The target was Cmr5, a protein associated with the CRISPR type III-B/RAMP module, from the TACK group of archaea. The binder, an antibody Fv, sat across a mostly helical surface and an adjoining loop.

Target sequence: MQNDTETKIKQDILAEIQTLEENYKIIYGFIAGTDYDPSTIGTSMQTFKDSLSRASAYVLALYNLKGRRVNIPWESLFTSLDYALATLSTSATIKQRDAVRAILSMSQEQMGQVLSYFAALKESLKS

Starting antibody: VH: QVQLVQSGAEVKKPGSSVKVSCKASGGTFTNHEYHWVRQAPGQGLEWIGRIWPYFDEINYNQKFKGRATITADKSTSTAYMELSSLRSEDTAVYYCARLRLKFPRGLYYWGQGTLVTVSS VL: QIQLTQSPSSLSASVGDRVTITCSASSSINDLYWYQQKPGKAPKAWIYYTDKLVSGVPSRFSGSGSGTDYTLTISSLQPEDFATYYCQQISSKGVTFGGGTKVEIK

Co-folded model of the target and the binder:
């Protein structure tokens, strides 16, 4: 029973990690100027945010099953992503696009730290 | 704060290989792209390739495919570029650079350069 | 792969002159970058996103352009501006540098 629940949580975490990685690559490409498609950046920011929210909840559930505490140290990233999404939804100009890119570039280090955390977690789930 | 420290100058014979290292500090190593650029004496800048260590994603200038190998060691925060089958025209200063995504954006952080001399 | 053609390859000018360097791309690009390099030193980031100056770059420098045609302008050349300038683009296919423009002081 507990092994089945833990296995399902681990599977859910792994799926969210893949979603985070796929959408981070799109966000990164937008910041870097290598992939420029304004129609996809809004969806990718939203998907990354939603996936991070679910992954955070699954991590908390997993550690609760193990009787351990864990900190989720990326709460401010949700605020930054909300600002970027709100800025994009009103954008019709190059100036607004540059504003979204600026917000995301300031958050890039924290998004990368999220991915590093989950990469380490993914490795620990294999053992 | 961000520093890229490269390995020292090398003198090589034609047909051999060279491996240049670039040790990075400042920030999380895997969060950044590391680019390799060379400059032959009196010549312009020539891009060799880049690596994004998190994804182990590597792109090469087609000119160097088959001869250049770019790698990274996450445990030592070090990027490497190896060039094989060396020729005299490979004599150059080899730079590593880290892409900065915050403003000012670009290849903002550069190593000191590594002179590779290929002579018989 | 996108090719960048810089013009001129070199120029000589006097202190106070207006200097213009062009960079033409083989196909349309979104943004262009400029680097300054002095002999024996690594390149320095100079202009990013076509027209934005890196912090510390004097206001006599400016960048402009769109599509395939880009320029770097020095409104009043100073002795410390003697250097080689490179344009650069980043795309999903990789990075390309222009051939460079050597600016010499008469």
């Amino acid at each position: 029973m507990q092994n089945d629940t833990e296995t399902k949580i681990k599977q859910d975490i792994l799926a969210e990690i893949q979603t985070l990685e796929e959408n981070y690559k799109i966000i990164y490409g937008f910041i870097a100027g290598t992939d420029y498609d304004p129609s996809t950046i809004g969806t990718s920011m939203q998907t990354f945010k939603d996936s991070l929210s679910r992954a955070s909840a699954y991590v908390l559930a997993l550690y609760n099953l193990k009787g351990r505490r864990v900190n989720i140290p990326w709460e401010s990233l949700f605020t930054s992503l909300d600002y970027a999404l709100a800025t994009l939804s009103t954008s019709a100009t190059i100036k607004q696009r540059d504003a979204v890119r600026a917000i995301l570039s300031m958050s890039q280090e924290q998004m990368g730290q999220v991915l590093s955390y989950f990469a380490a977690l993914k490795e620990s789930l294999k053992s | 704060q961000v520093q890229l420290v490269q390995s020292g100058a090398e003198v090589k014979k034609p047909g051999s290989s060279v491996k240049v290292s670039c040790k990075a500090s400042g920030g999380t190593f895997t969060n950044h792209e590391y680019h390799w650029v060379r400059q032959a004496p009196g010549q312009g800048l020539e891009w060799i390739g880049r690596i994004w260590p998190y994804f182990d994603e590597i792109n090469y200038n087609q000119k160097f495919k088959g001869r250049a190998t770019i790698t990274a060691d996450k445990s030592t925060s070090t990027a490497y570029m190896e060039l094989s089958s060396l020729r005299s025209e490979d004599t150059a200063v080899y730079y590593c650079a880290r892409l900065r995504l915050k403003f000012p954006r670009g290849l903002y952080y550069w190593g000191q350069g590594t002179l590779v001399t290929v002579s018989s | 792969q996108i090719q960048l053609t810089q013009s001129p390859s070199s120029l000589s000018a006097s202190v106070g002159d207006r200097v213009t360097i062009t960079c033409s791309a083989s196909s349309s690009i979104n943004d262009l970058y400029w680097y300054q390099q002095k002999p024996g030193k690594a390149p320095k980031a100079w202009i990013y996103y076509t027209d934005k100056l890196v912090s510390g770059v004097p206001s006599r420098f400016s960048g402009s352009g769109s599509g395939t045609d880009y320029t770097l302008t020095i409104s009043s050349l100073q002795p410390e501006d003697f250097a080689t300038y490179y344009c650069q683009q980043i795309s999903s296919k990789g990075v390309t540098f222009g051939g460079g423009t050597k600016v010499e002081i008469k």

The site comprised a helical stretch from E21 to A32, the loop from G33 to Y36, and helical residues between R97 and A119. Binder residues are marked VH or VL and numbered sequentially along each chain; unmarked residues belong to the target. All structures and outcomes here were computed, not measured.

## Trial 1: VH 103

Here VH F103N raised predicted binding and was kept. The CDR-H3 phenylalanine had rested on A102, whereas asparagine found no steady partner, and VH E33 lost its hydrogen bond to Y28. These contacts did not explain the gain.

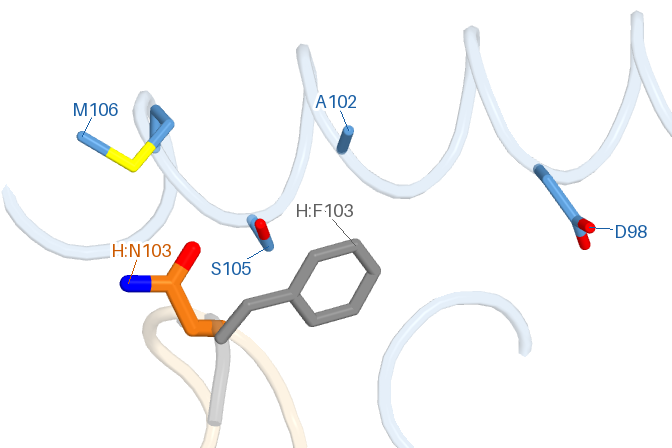
VH F103N near target A102 and S105, with the old side chain gray, the new one orange and target residues blue. Only one of the repeated predictions is pictured each time, with dashes for its possible hydrogen bonds; the text follows the consensus of the predictions, so the two can differ.

## Trial 2: VH 101 and 105

With VH L101G + VH R105P, the binder was predicted to bind more readily, and both were carried forward. Glycine gave up leucine's packing against Y28, I31, A32 and Q108. Proline settled against A32, replacing an arginine that by then had no steady contact. VH K102 reached Q108 and the VH N103 backbone hydrogen-bonded to S105, suggesting that flexible glycine and rigid proline together reshaped CDR-H3.

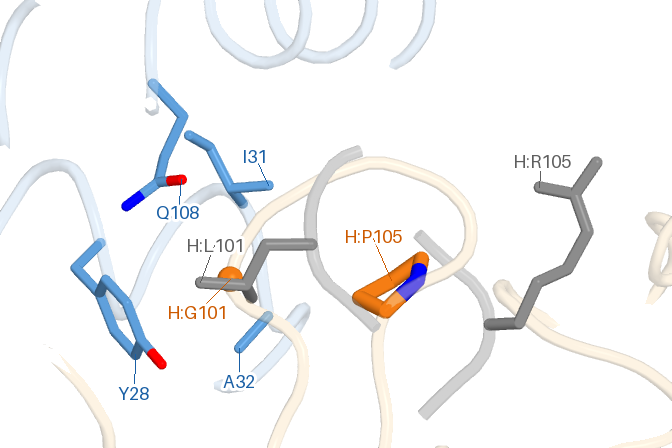
VH L101G + VH R105P beside target Y28, I31, A32 and Q108.

## Trial 3: CDR-H3, L1 and L3

Compared with the running best, the binder carrying VH G101L + VH N103L + VL L32I + VL K93S showed about the same predicted affinity and was not adopted. VH L101 regained Y28, I31 and Q108, while VH L103 lay against A102 and S105. Hydrogen bonds to S105 and packing by VH K102 and VH P105 disappeared, perhaps cancelling those gains. Neither VL position made steady contact.

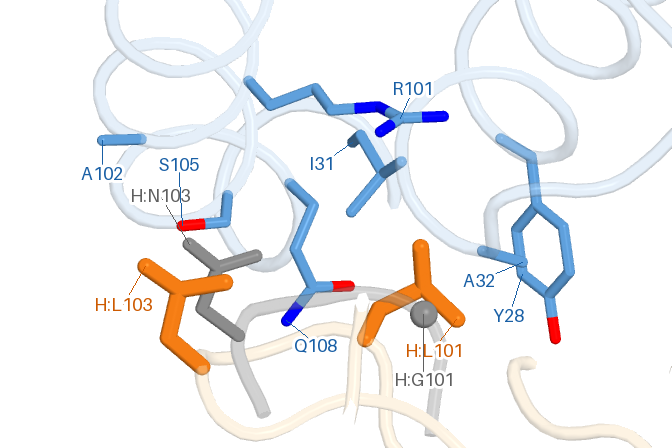
VH G101L + VH N103L among target Y28, I31, A102 and S105.

## Trial 4: VH 105 and VL 49

Here VH P105S + VL Y49A sharply lowered predicted binding. The CDR-L2 tyrosine had hydrogen-bonded to the I31 backbone and leaned on I31 and R101; alanine only grazed R101. Serine lost proline's contact with A32, and neighboring CDR-H3 contacts went too. Either mutation could have been responsible.

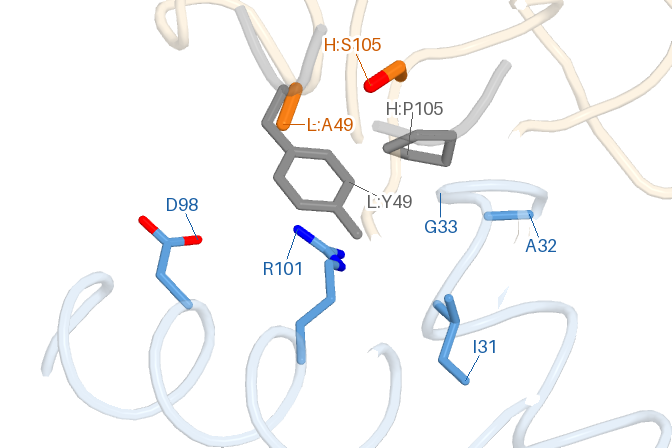
VL Y49A + VH P105S near target I31, A32 and R101.

## Trial 5: CDR-H2, H3 and L1

Given VH F55Q + VH R100W + VH P105W + VL D31Q, the binder was expected to bind far less readily and could not be placed reliably. VH F55 had packed against E21 and K25, and VL D31 had formed salt bridges with R97 and R101. Removing that ring and charge while crowding CDR-H3 with tryptophans offered several possible causes.

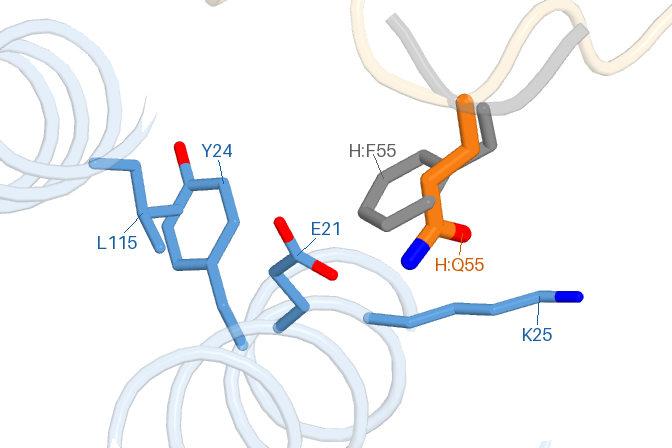
VH F55Q with target E21, Y24 and K25.

## Trial 6: VH 31 and VL 31

Against the running best, VH N31G + VL D31Y showed a loss of predicted affinity. Glycine dropped asparagine's hydrogen bonds to S116 and the G112 backbone. Tyrosine packed against R101 and hydrogen-bonded to it, but a neutral ring may have been a poor substitute for aspartate's charge beside R97 and R101.

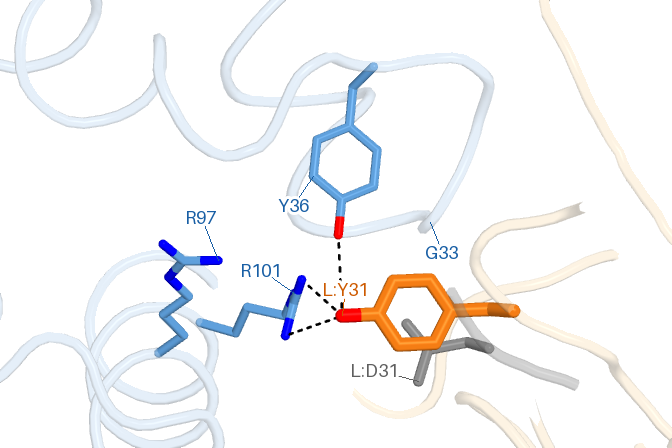
VL D31Y beside target Y36, R97 and R101.

## Trial 7: VH 32 and 54

Here VH H32Y + VH Y54I greatly reduced modelled binding. VH Y32 gained a hydrogen bond to E109, where histidine had only brushed Y28. However, VH Y54 had fitted against E21, L115 and A119, hydrogen-bonding to E21 and the L115 backbone. Isoleucine, shorter and without a hydroxyl, retained only the L115 packing. VH N31 also lost its hydrogen bonds.

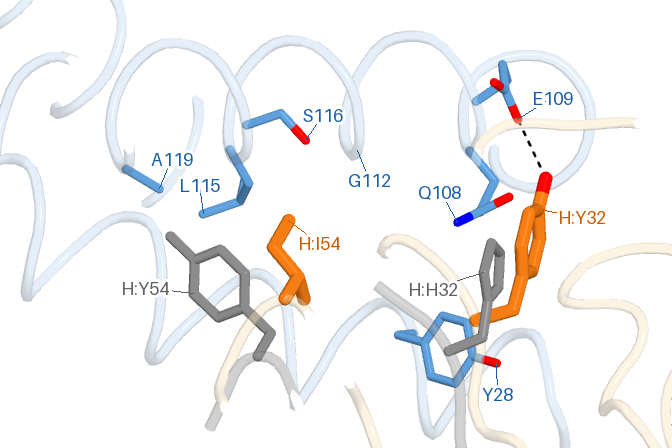
VH H32Y + VH Y54I near target E109, L115 and A119.

## Trial 8: VH 33 and VL 31

With VH E33I + VL D31Y, the binder was predicted to bind much less readily. Isoleucine packed against Y28, which glutamate had scarcely reached, but tyrosine again sacrificed the salt bridges to R97 and R101. CDR-H3 also lost contacts with A32, S105 and Q108. The missing charge was a recurring suspect, though not isolated.

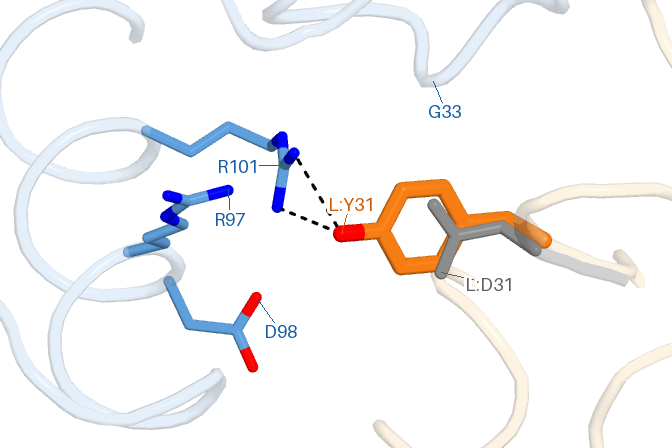
VL D31Y with target G33, R97 and R101.

## Trial 9: VH 55 and 101

Relative to the running best, VH F55M + VH G101Y showed a large loss of predicted affinity, with no dependable bound structure. Methionine removed the ring lying against E21 and K25, while tyrosine added bulk where glycine had skimmed Y28, I31 and Q108. Lost packing and crowding were both plausible.

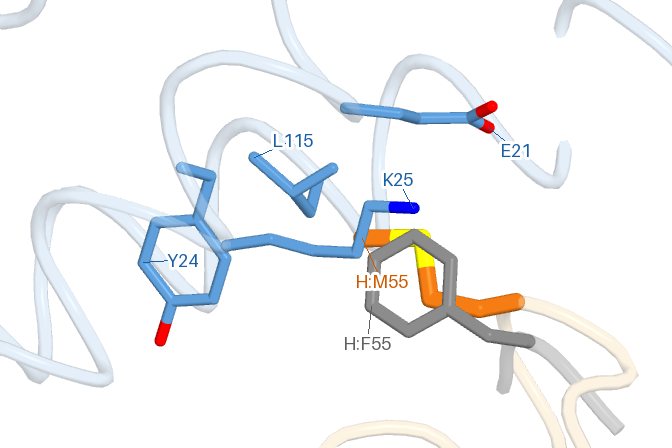
VH F55M near target E21, Y24 and K25.

## Trial 10: CDR-H1 and L3

Here VH N31G + VH H32Y + VH E33I + VL I90N raised predicted binding and became the running best. VH G31 traded the hydrogen bonds to G112 and S116 for one from its backbone to Y24. VH Y32 packed against Q108 and hydrogen-bonded to E109, while VH I33 engaged Y28 through packing and a backbone hydrogen bond. VL N90 kept isoleucine's T34 contact and added a hydrogen bond to the A32 backbone. VH T28 also engaged E109, though CDR-H3 surrendered some contacts.

Each VH mutation had appeared in a losing combination. They may have worked cooperatively here, or their earlier partners may have caused those losses.

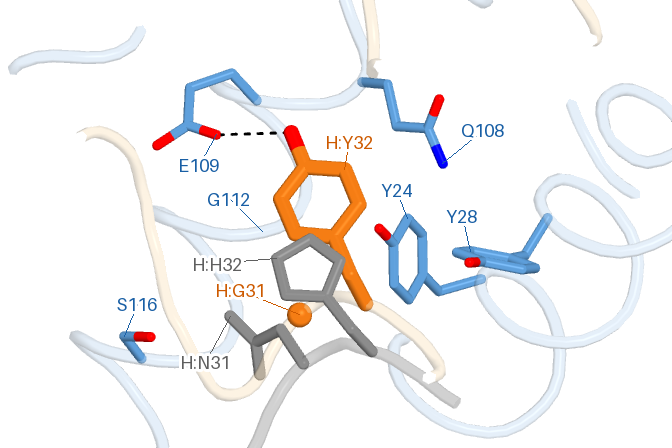
VH N31G + VH H32Y among target Y24, Y28, Q108 and E109.

## Trial 11: VH 55 and VL 33

Carrying VH F55W + VL Y33F, the binder was expected to bind far less readily. Tryptophan preserved the packing against E21 and K25, but phenylalanine lacked the hydroxyl for tyrosine's hydrogen bond to the A32 backbone. CDR-H3 also lost packing against R101, A102 and M106. The missing hydroxyl or the larger ring may have shifted the fit.

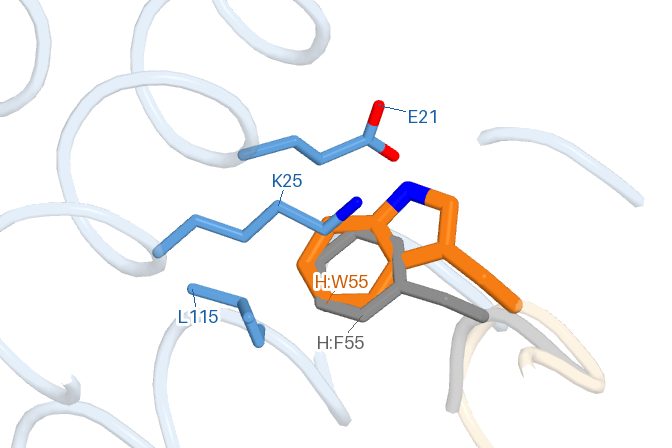
VH F55W beside target E21, K25 and L115.

## Trial 12: VH 54 and 105

Compared with the running best, VH Y54M + VH P105F showed lower predicted affinity. Methionine, like isoleucine earlier, held only L115 and lost tyrosine's hydrogen bonds. Phenylalanine made no lasting contact where proline had met R101 and A102. Hydrophobicity alone seemed insufficient to reproduce either residue's contacts.

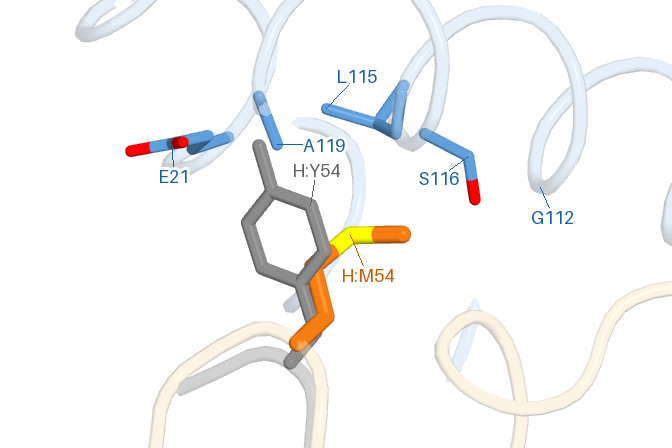
VH Y54M near target E21, L115 and A119.

## Trial 13: VH 99

Here VH L99N lowered predicted binding. Leucine had covered the nonpolar patch of Y28, I31 and A32. The similarly sized asparagine offered a hydrogen bond to Y28 instead, and CDR-H1 lost hydrogen bonds to Y24 and E109. As a lone mutation, this gave cleaner evidence that the patch preferred a hydrophobic partner.

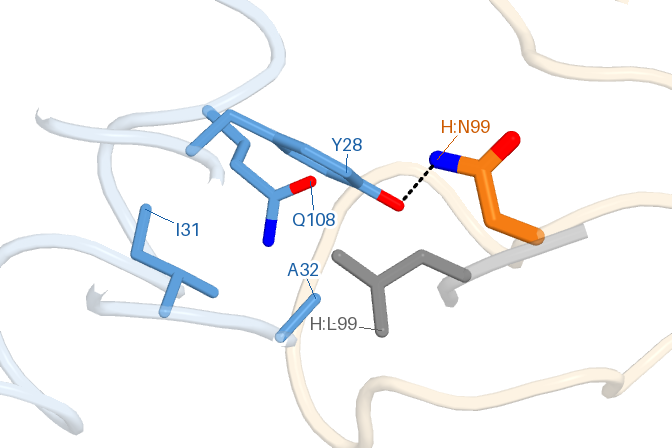
VH L99N with target Y28, I31 and A32.

## Trial 14: CDR-H1, H2 and L1

With VH T28Q + VH W52L + VH F55K + VL Y33Q, the binder was predicted to bind much less readily, and its placement was uncertain. VH W52 had spanned Y24, K25 and Y28, while VH T28 and VL Y33 had hydrogen-bonded to E109 and A32, respectively. Removing the aromatic rings probably cost packing, and VH K55 may have been repelled by K25.

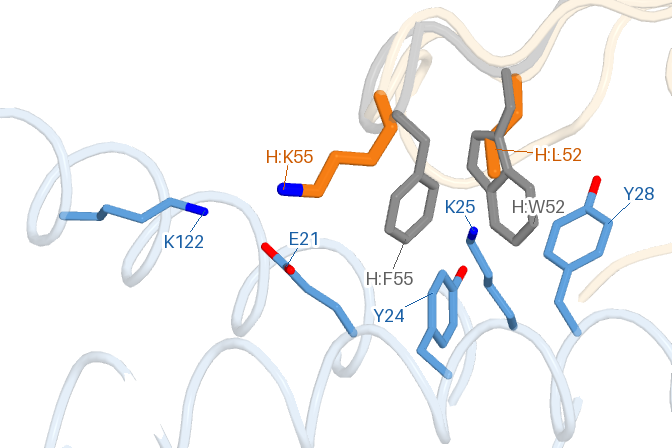
VH W52L + VH F55K, laid onto the earlier design's pose, near target Y24, K25 and Y28.

## Trial 15: VH 99 and 102

Against the running best, VH L99T + VH K102H showed a steep loss of computed affinity and gave no reliable complex. Threonine put a shorter, more polar group where leucine had covered Y28, I31 and A32. Lysine had hydrogen-bonded to S105 through its backbone, so histidine's share of the loss was unclear.

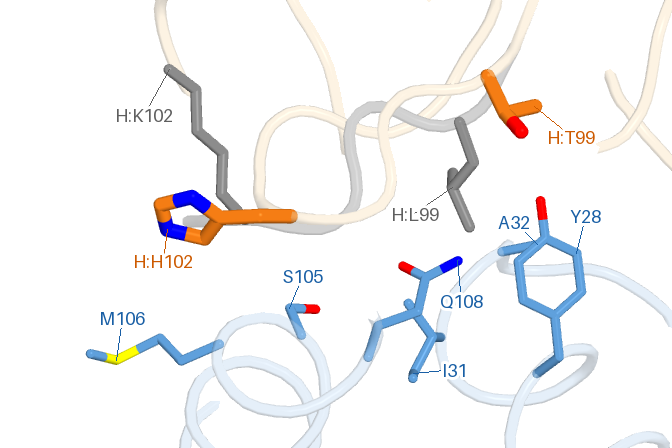
VH L99T + VH K102H with target Y28, I31, A32 and S105.

## Trial 16: CDR-H1, H2 and H3

Here VH G27K + VH T28K + VH W52D + VH L99S severely lowered predicted binding, leaving no trustworthy pose. Lysines near E109 might have offered charge attraction, but one displaced the threonine already hydrogen-bonded there. Aspartate and serine also stripped away hydrophobic side chains around Y28, a likely contributor.

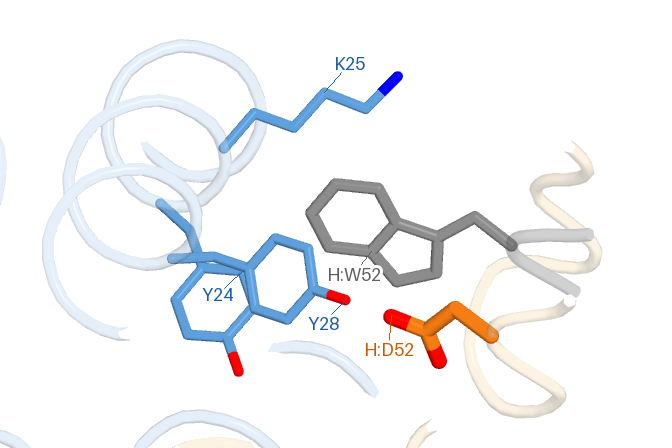
VH W52D beside target Y24, K25 and Y28.

## The resulting design

The best design came from trial 10 and was predicted to bind far better than the start. It carried VH N31G + VH H32Y + VH E33I + VH L101G + VH F103N + VH R105P + VL I90N.

Final antibody: VH: QVQLVQSGAEVKKPGSSVKVSCKASGGTFTGYIYHWVRQAPGQGLEWIGRIWPYFDEINYNQKFKGRATITADKSTSTAYMELSSLRSEDTAVYYCARLRGKNPPGLYYWGQGTLVTVSS VL: QIQLTQSPSSLSASVGDRVTITCSASSSINDLYWYQQKPGKAPKAWIYYTDKLVSGVPSRFSGSGSGTDYTLTISSLQPEDFATYYCQQNSSKGVTFGGGTKVEIK

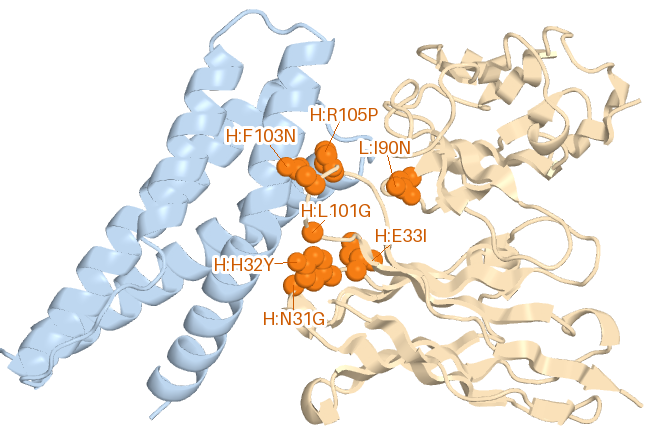
The final complex, with the target pale blue, the binder pale orange and side chains differing from the start as orange spheres.

The predictions favored hydrophobic cover for the helix around Y28: aromatics at VH W52 and VH F55, and aliphatic side chains at VH I33 and, most clearly, VH L99. They also favored tyrosines that could hydrogen-bond, with VH Y54 between E21 and L115, VH Y32 at E109, and VL Y33 and VL Y49 joining VL N90 along the I31 and A32 backbone. Opposite charges paired VL D31 with R101, VH E57 with K25, and VL K52 with D98. In CDR-H3, the preferred combination was VH G101, VH N103 and VH P105.

Most mutations came in groups, so individual assignments remained tentative. Still, the predictions argued against polar residues at VH 99, replacing the CDR-H2 aromatics, removing the interface tyrosines' hydroxyls, neutralizing VL D31, or putting bulky rings at VH 101 or VH 105.